A binder that lies along a protein's exposed strands has a chemical debt to pay. Backbone groups and charged side chains that give up water need new partners, while the nonpolar side chains between them need a covering of matching shape. This was the problem posed by a site of strands, helices and loops on a thioesterase superfamily protein from Peribacillus asahii.

The target sequence was: MDQHIIDIHIRMSETNASGHVSNTSYYIYLDDARSQFFHAVGFGSKEQNMSFVLASCYCDFLQEVFFGQTLQIETTVSKIGTKSYTLQHQMIDRATRSLVAKAQSVVVCFNHQNKQSVAIPDALYEGLKRYESNNQFINPST

The starting design, an 83-residue minibinder, was: SPLFLETERLFARIMEENGLDAPFDGDKPKRMVFGPEAVKENPEFREALKNFSPELVKFLLSSDFDDDFDHDKFFELLEKYLQ

Co-folded model of the target and the binder:
Amino acid sequence: MDQHIIDIHIRMSETNASGHVSNTSYYIYLDDARSQFFHAVGFGSKEQNMSFVLASCYCDFLQEVFFGQTLQIETTVSKIGTKSYTLQHQMIDRATRSLVAKAQSVVVCFNHQNKQSVAIPDALYEGLKRYESNNQFINPST
Amino acid sequence: SPLFLETERLFARIMEENGLDAPFDGDKPKRMVFGPEAVKENPEFREALKNFSPELVKFLLSSDFDDDFDHDKFFELLEKYLQ
């Protein structure tokens, strides 16, 4: 299994008056992680008119995050369906190795030109398989 | 990709505009739902989204979010709302 990890450096502008990272900043971090992951699996270089639609996203905030911390976000693939796949994200304080958040994203393959969902192309399927893990960090029902 | 962001940005914008993106409840863990499943799990978000698209809310309430979810209908309704 390949690893996909990005670093996020927390800046003052991303925190509220008390110095805590706002919940809004967390989806910006998750969006960055997904965008970089899509490039790693070949999106944007090979599938003209292919796009991804975010069908679901959960985030469990486990610990507060403050200005000056550096987070690492690991992205793995927990499920590959016919037209959709599920990503799991772990957000870890790089210095302490503490888990600060867990997230899940359900992503649908979509043809932008005809506005219909499409089956995962073979090349994308192979890219997703490299990052596939059977660990489930977030249960959607909880 | 700009397109995968549209759903998340719309739902995040609605949550922010209605004060539904509250921070941690003290030091207790909190779950935020940023996707269409928020319609089922958050009554305040459901009512806020209903002000923009009752049709979308009705569709999402009647849906299961599995591989058989009607993504084509979801996108059709989302585009209608975004215009």
């Amino acid at each position: 299994m390949d690893q996909h990890i990005i670093d996020i450096h927390i800046r003052m502008s991303e925190t509220n008056a008390s110095g805590h990272v706002s919940n809004t900043s967390y989806y910006i971090y998750l969006d960055d992680a997904r965008s970089q992951f899509f490039h790693a699996v070949g999106f944007g270089s090979k599938e003209q008119n292919m796009s991804f639609v975010l069908a679901s996203c959960y985030c469990d905030f486990l610990q507060e995050v403050f200005f000056g911390q550096t987070l690492q976000i690991e992205t793995t693939v927990s499920k590959i369906g016919t037209k959709s796949y599920t990503l799991q994200h772990q957000m870890i304080d790089r210095a302490t190795r503490s888990l600060v958040a867990k997230a899940q994203s359900v992503v649908v393959c979509f043809n932008h030109q005809n506005k219909q969902s499409v089956a995962i192309p073979d090349a994308l399927y192979e890219g997703l398989k490299r990052y596939e893990s059977n660990n489930q960090f977030i249960n959607p029902s909880t | 990709s700009p397109l995968f962001l549209e759903t998340e940005r719309l739902f995040a914008r609605i949550m922010e505009e209605n004060g539904l993106d509250a921070p941690f409840d003290g030091d207790k863990p909190k779950r935020m739902v940023f996707g269409p499943e928020a319609v089922k799990e958050n009554p305040e978000f459901r009512e806020a989204l209903k002000n923009f698209s009752p049709e979308l809310v009705k569709f999402l309430l009647s849906s299961d979010f599995d591989d058989d979810f009607d993504h084509d209908k979801f996108f059709e309704l989302l585009e209608k709302y975004l215009q």

All structures and binding outcomes described here were computed, and none was measured. In the starting model, the binder's strand 1 paired with the target's backbone at C57, C59 and F61, while binder helices 1 and 5 lay against neighboring surfaces. Each mutant was made from the best design so far, the current lead, and compared with it. Substitutions always refer to the binder.

The D72V mutant was predicted to bind about as well as the starting design. In helix 5, the aspartate had packed against target Q116 and hydrogen-bonded to target S117. Valine, which has no polar side-chain atoms, rested against target K115 instead. Exposed hydrogen bonds compete with water, which may explain why these could be traded at little cost. The substitution was not kept.

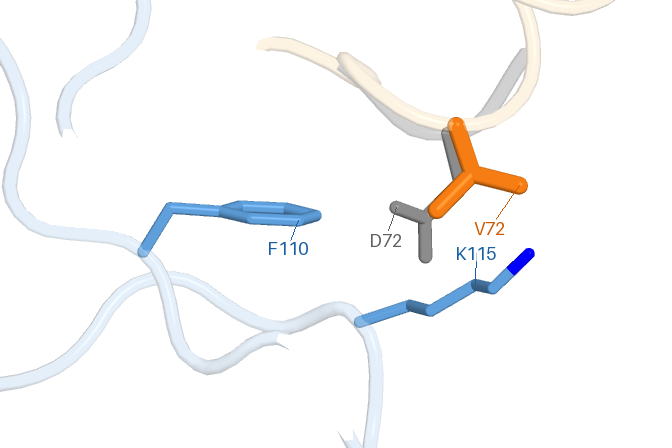
D72V near target F110 and K115, with the old binder laid onto the new pose, the old side chain in gray, the new one in orange and target residues in blue. Throughout, dashed lines are the polar contacts of just the one model drawn; the text counts only contacts that most of the models share.

By the model's reckoning, E8Q made a stronger binder. The glutamate in helix 1 had formed a salt bridge with target R34, but it also lay close to the like charge of target D31. Glutamine, neutral and nearly the same size, hydrogen-bonded to R34, stayed against target L54 and added packing on target Y27. Relief from repulsion plausibly outweighed the lost salt bridge. This mutant became the current lead.

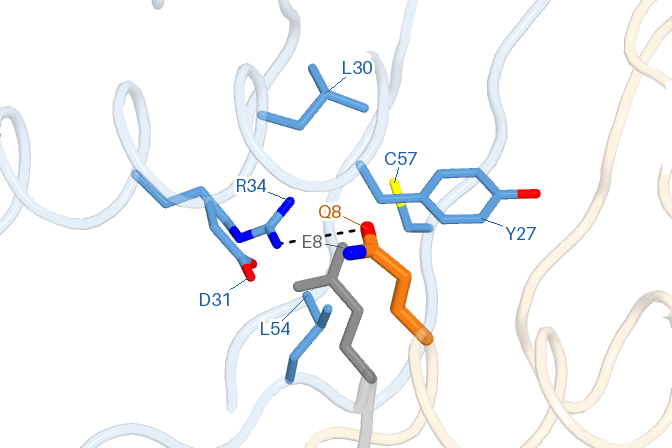
E8Q among target Y27, D31, R34 and L54.

E37F was expected to make the binder hold the target far less tightly. The glutamate in helix 2 had packed against target Y58. With phenylalanine there, the binder could not be placed reliably, so no new contacts could be read. A bulky ring may have been hard to accommodate, but this remained conjecture, and E37 was retained.

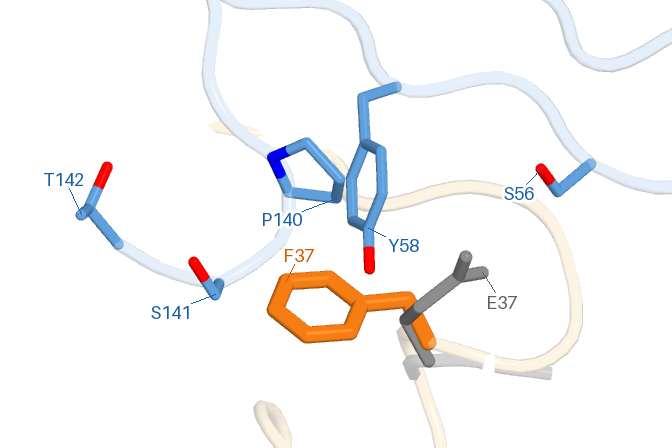
E37F near target S56, Y58 and P140, with the mutant laid onto the earlier design's pose.

Given F75A, the binder was predicted to bind worse. From helix 5, the phenylalanine had covered a nonpolar patch made of target V53, A55, V108 and F110, whereas alanine reached only F110. Elsewhere, binder F4 gained target F38, but binder P29 and R31 lost contacts. A methyl group was probably too small to bury this patch, and F75 stayed.

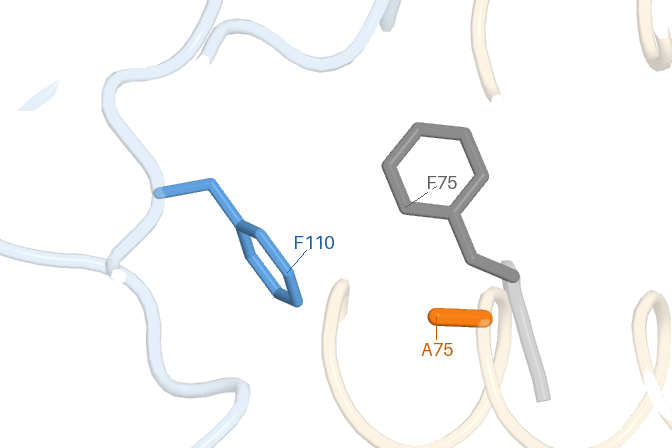
F75A beside target F110, with the old binder laid onto the new pose.

The next mutant combined F4L, Q8E and R31S, and its predicted affinity went down. In helix 1, F4 had touched target H112 in the current lead, while leucine packed on target V53 and L54. Q8E restored the salt bridge with target R34, along with the repulsion from target D31. In strand 1, serine kept a hydrogen bond to target D60 but could not reproduce arginine's salt bridge or its reach to target I138 and N139. The earlier result at position 8 made Q8E a suspect, although the separate effects were unknown. None was adopted.

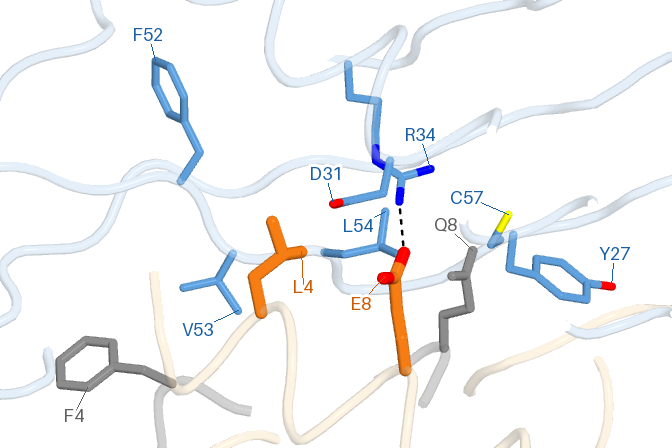
Q8E and F4L near target Y27, D31, R34, F52, V53 and L54.

The L3V mutant bound less tightly than the current lead in the prediction. Leucine in helix 1 had reached target F110 and K115, while the shorter valine made no lasting contact. The hydrogen bond between binder D72 and target S117 also disappeared. Valine branches close to the backbone and suits helices poorly, so the cost may have come from local structure. It was set aside.

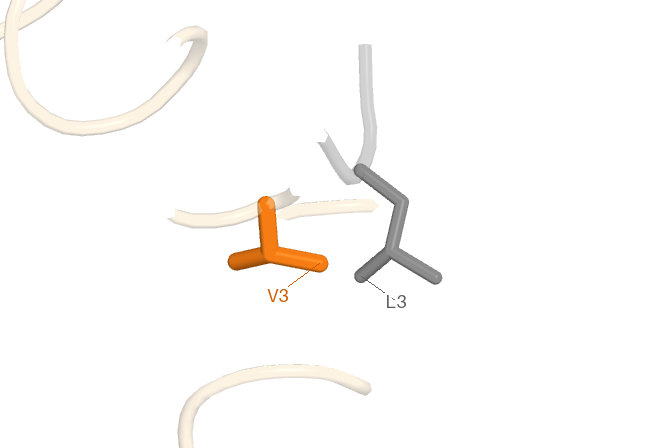
L3V, with the old binder laid onto the new pose and no target residue close enough to be drawn.

A mutant carrying F34L, E41R and F74L was computed to be a looser binder. F34, in strand 1, had packed on target Y27 and C57 and paired with the backbone of C57. E41 in helix 2 had only grazed target Y58 and P140, and F74 in helix 5 had only grazed target A55. No dependable model of the mutant complex emerged, so the effects of shrinking two aromatic side chains and reversing a charge could not be separated. The current lead stood.

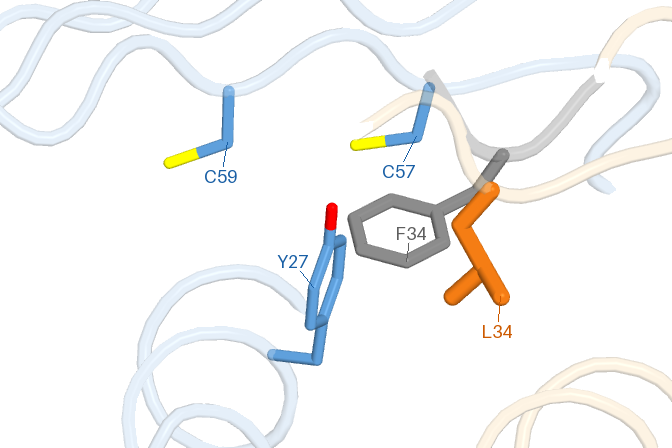
F34L near target Y27, C57 and C59.

Together, V33Q, H71F and F74Y gave a stronger binder by the model's estimate. Glutamine in strand 1 packed on target Y58, as valine had. In helix 5, H71 had touched target V108, and the less polar phenylalanine extended this contact to target A55 and S84. Tyrosine at 74 turned a marginal contact into packing on A55, and it hydrogen-bonded to that residue's backbone. Fuller nonpolar coverage and a partner for a backbone group both made chemical sense, but no single substitution could be credited. All three entered the current lead.

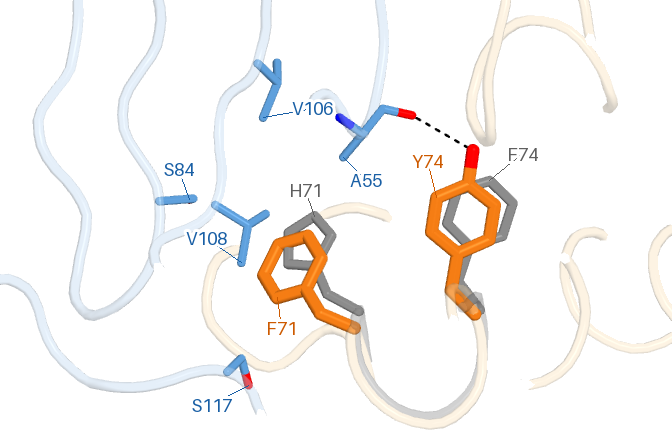
H71F and F74Y against target A55, S84, V106 and V108.

D25E was predicted to leave the binder's grip much as before. Neither aspartate nor glutamate at this loop position made sustained contact with the target, and the substitution preserved the charge. It was not carried forward.

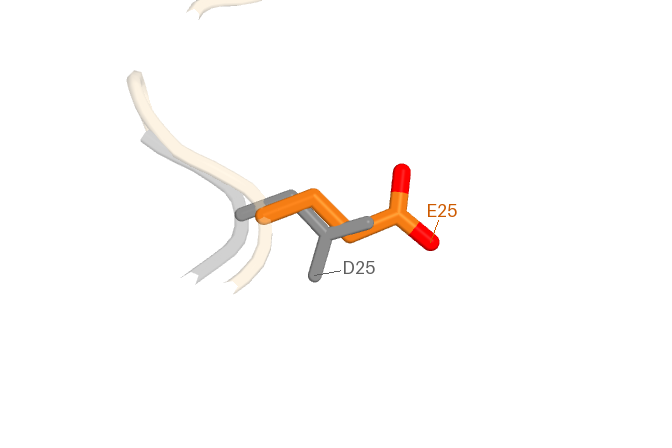
D25E, with no target residue near enough to be drawn.

With A22R, R31Y and P36S, the binder was expected to bind far worse. Position 22, in a loop, only brushed target N23 as either alanine or arginine. Tyrosine at 31 gave up the salt bridge with target D60 and the packing on target Y58, lying against target N23 and F61 instead. Serine at 36, in helix 2, lost proline's faint contact with target A55 and S56. Binder K30 also lost its backbone pairing with target F61, and binder F34 left target Y27. This suggested a disturbed strand 1, though the responsible substitution was not isolated. All were discarded.

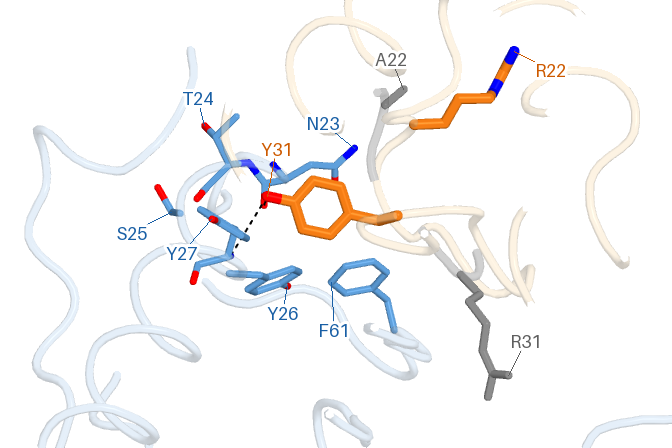
R31Y and A22R near target N23, Y26, Y27 and F61, with the old binder laid onto the new pose.

For L3E, computed affinity stayed about level. Leucine had by now been packing on target V53 and F110, and glutamate made no persistent contact. Since valine had also lost contact but fared worse, lost packing alone could not explain both results. Glutamate's better fit near the start of a helix was one possibility, although the two mutants came from different leads. L3 remained.

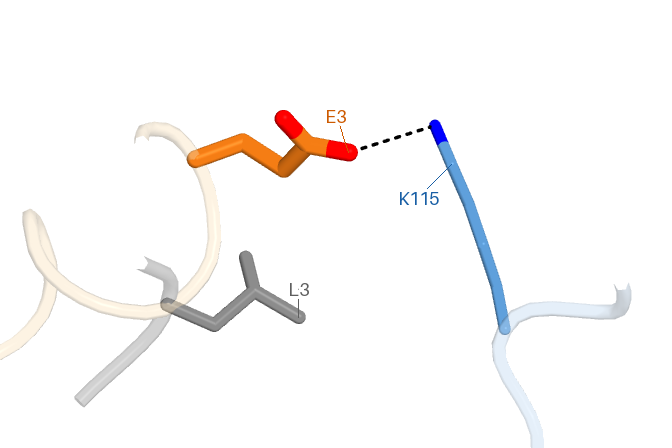
L3E near target K115, with the old binder laid onto the new pose.

The P23M mutant was modelled as binding about as tightly as the current lead. The loop proline had packed on target N23 and F61, and methionine reached target S22 and Y26 as well. The wider contact may have been offset by the cost of ordering a more flexible side chain and loop. Proline was kept.

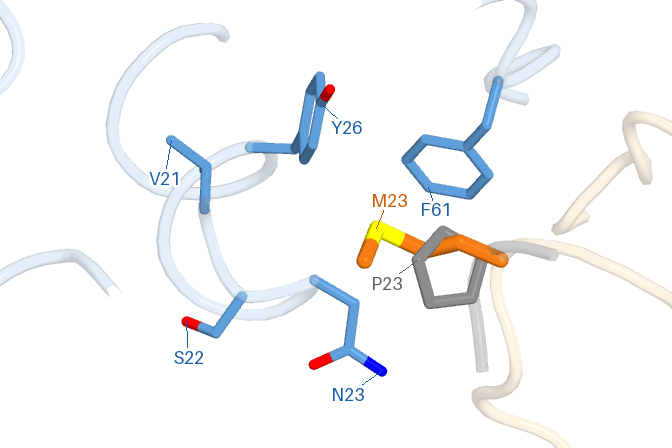
P23M against target S22, N23, Y26 and F61.

Y74W was expected to loosen binding. Tyrosine had packed on target A55 and hydrogen-bonded to its backbone, whereas tryptophan hardly touched it. Binder L3 also lost contact with target F110. The larger ring system apparently could not put its donor where tyrosine's hydroxyl had been, and Y74 was retained.

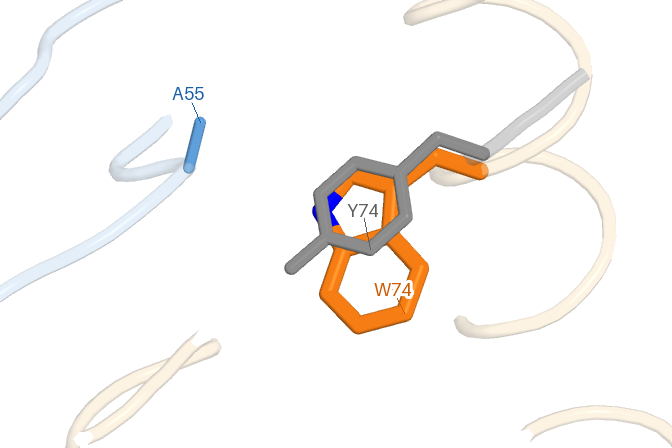
Y74W beside target A55.

According to the model, P36N made a far weaker binder. Proline had only skimmed target A55 and S56, and asparagine made no steady contact, a difference too small to explain the result. Proline restricts the backbone, so it may have shaped the start of helix 2 just beyond the paired strand. That inference also fitted the poor showing of the mutant containing P36S. The substitution was rejected.

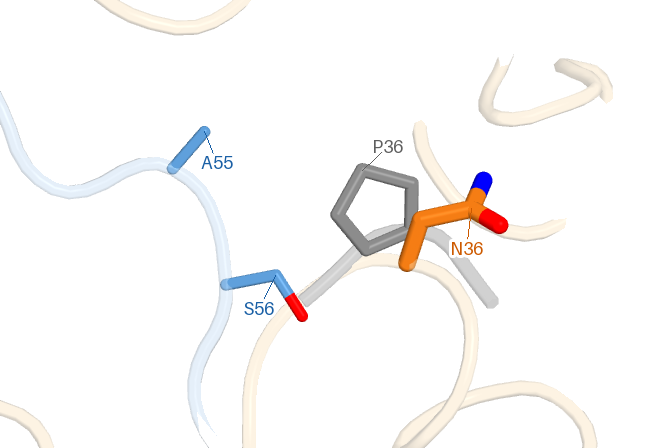
P36N near target A55 and S56.

Given G35D, the binder was predicted to bind worse than the current lead. The loop glycine had scarcely touched target A55 and S56, while aspartate packed on S56 and hydrogen-bonded to it. However, binder F34 lost its packing on target C57, and binder L3 lost target F110. Glycine may have permitted a turn that seated its neighbor well, an advantage worth more than the new bond. It stayed in place.

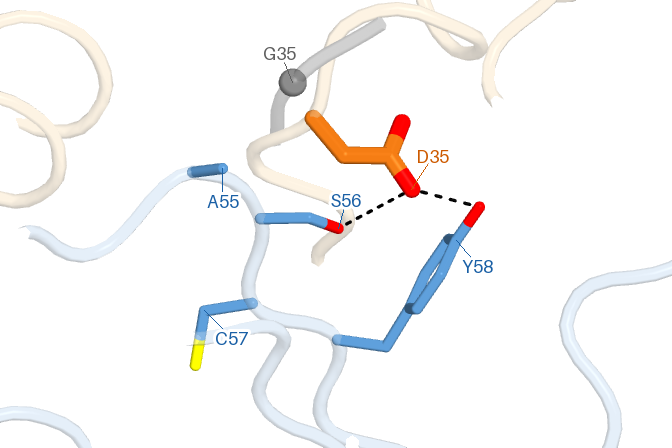
G35D alongside target A55, S56, C57 and Y58.

The A12L mutant was predicted to bind far more tightly than the current lead. Both side chains packed from helix 1 onto target Y27, but leucine offered the ring more nonpolar surface. Binder Q8 regained Y27 while leaving target L54. The backbone at binder A22 and F24 gained hydrogen bonds to target N23, although binder D21 and P23 lost some packing. Better burial of Y27, with a resettling of the nearby loop, was a reasonable explanation. A12L was carried forward.

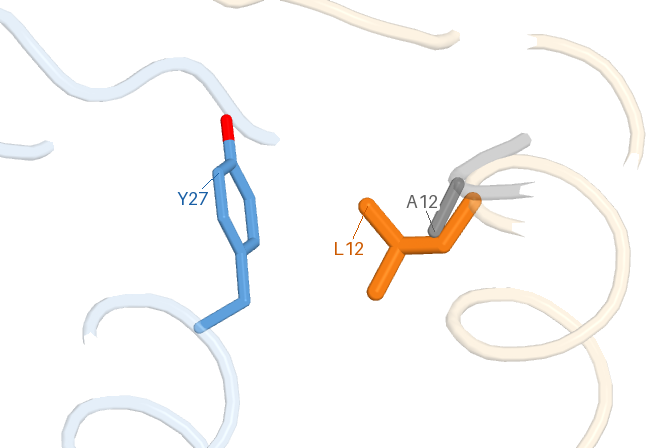
A12L against target Y27.

The best design overall thus carried E8Q, A12L, V33Q, H71F and F74Y. It had a confidently modelled interface and was predicted to bind far better than the starting design.

Its sequence was: SPLFLETQRLFLRIMEENGLDAPFDGDKPKRMQFGPEAVKENPEFREALKNFSPELVKFLLSSDFDDDFDFDKYFELLEKYLQ

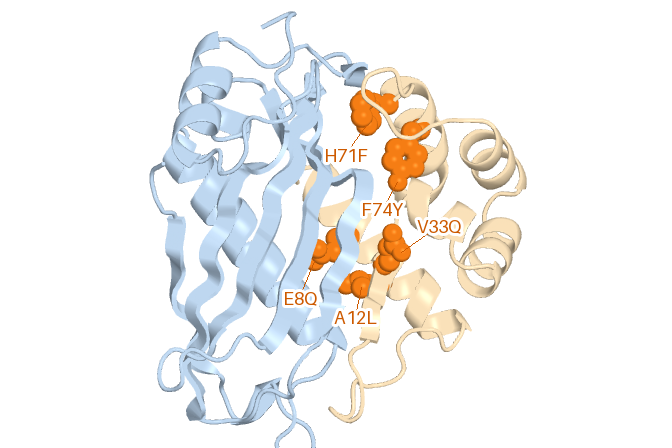
The whole final complex, with the target in pale blue, the binder in pale orange and side chains that differ from the start as orange spheres.

For this target, the predictions favored a binder strand paired with target C57, C59 and F61, flanked by well-fitted nonpolar side chains. Target Y27 was best served by leucine at binder position 12, and the patch around target V53, A55, V108 and F110 by phenylalanine at 75. Phenylalanine at 71 was also part of the best design, as were F34 and R31, the latter opposite target D60, though none was tested alone. Among polar contacts, the predictions favored neutral glutamine at binder position 8, near target D31 and R34, and tyrosine over tryptophan at 74, facing the backbone of target A55.

The things to avoid were a negative charge at binder position 8, a small side chain at 75, valine at 3, and disturbance of G35, P36 and E37 just past the binder's strand. Binder positions 23, 25 and 72 tolerated the substitutions tried, with no clear predicted gain.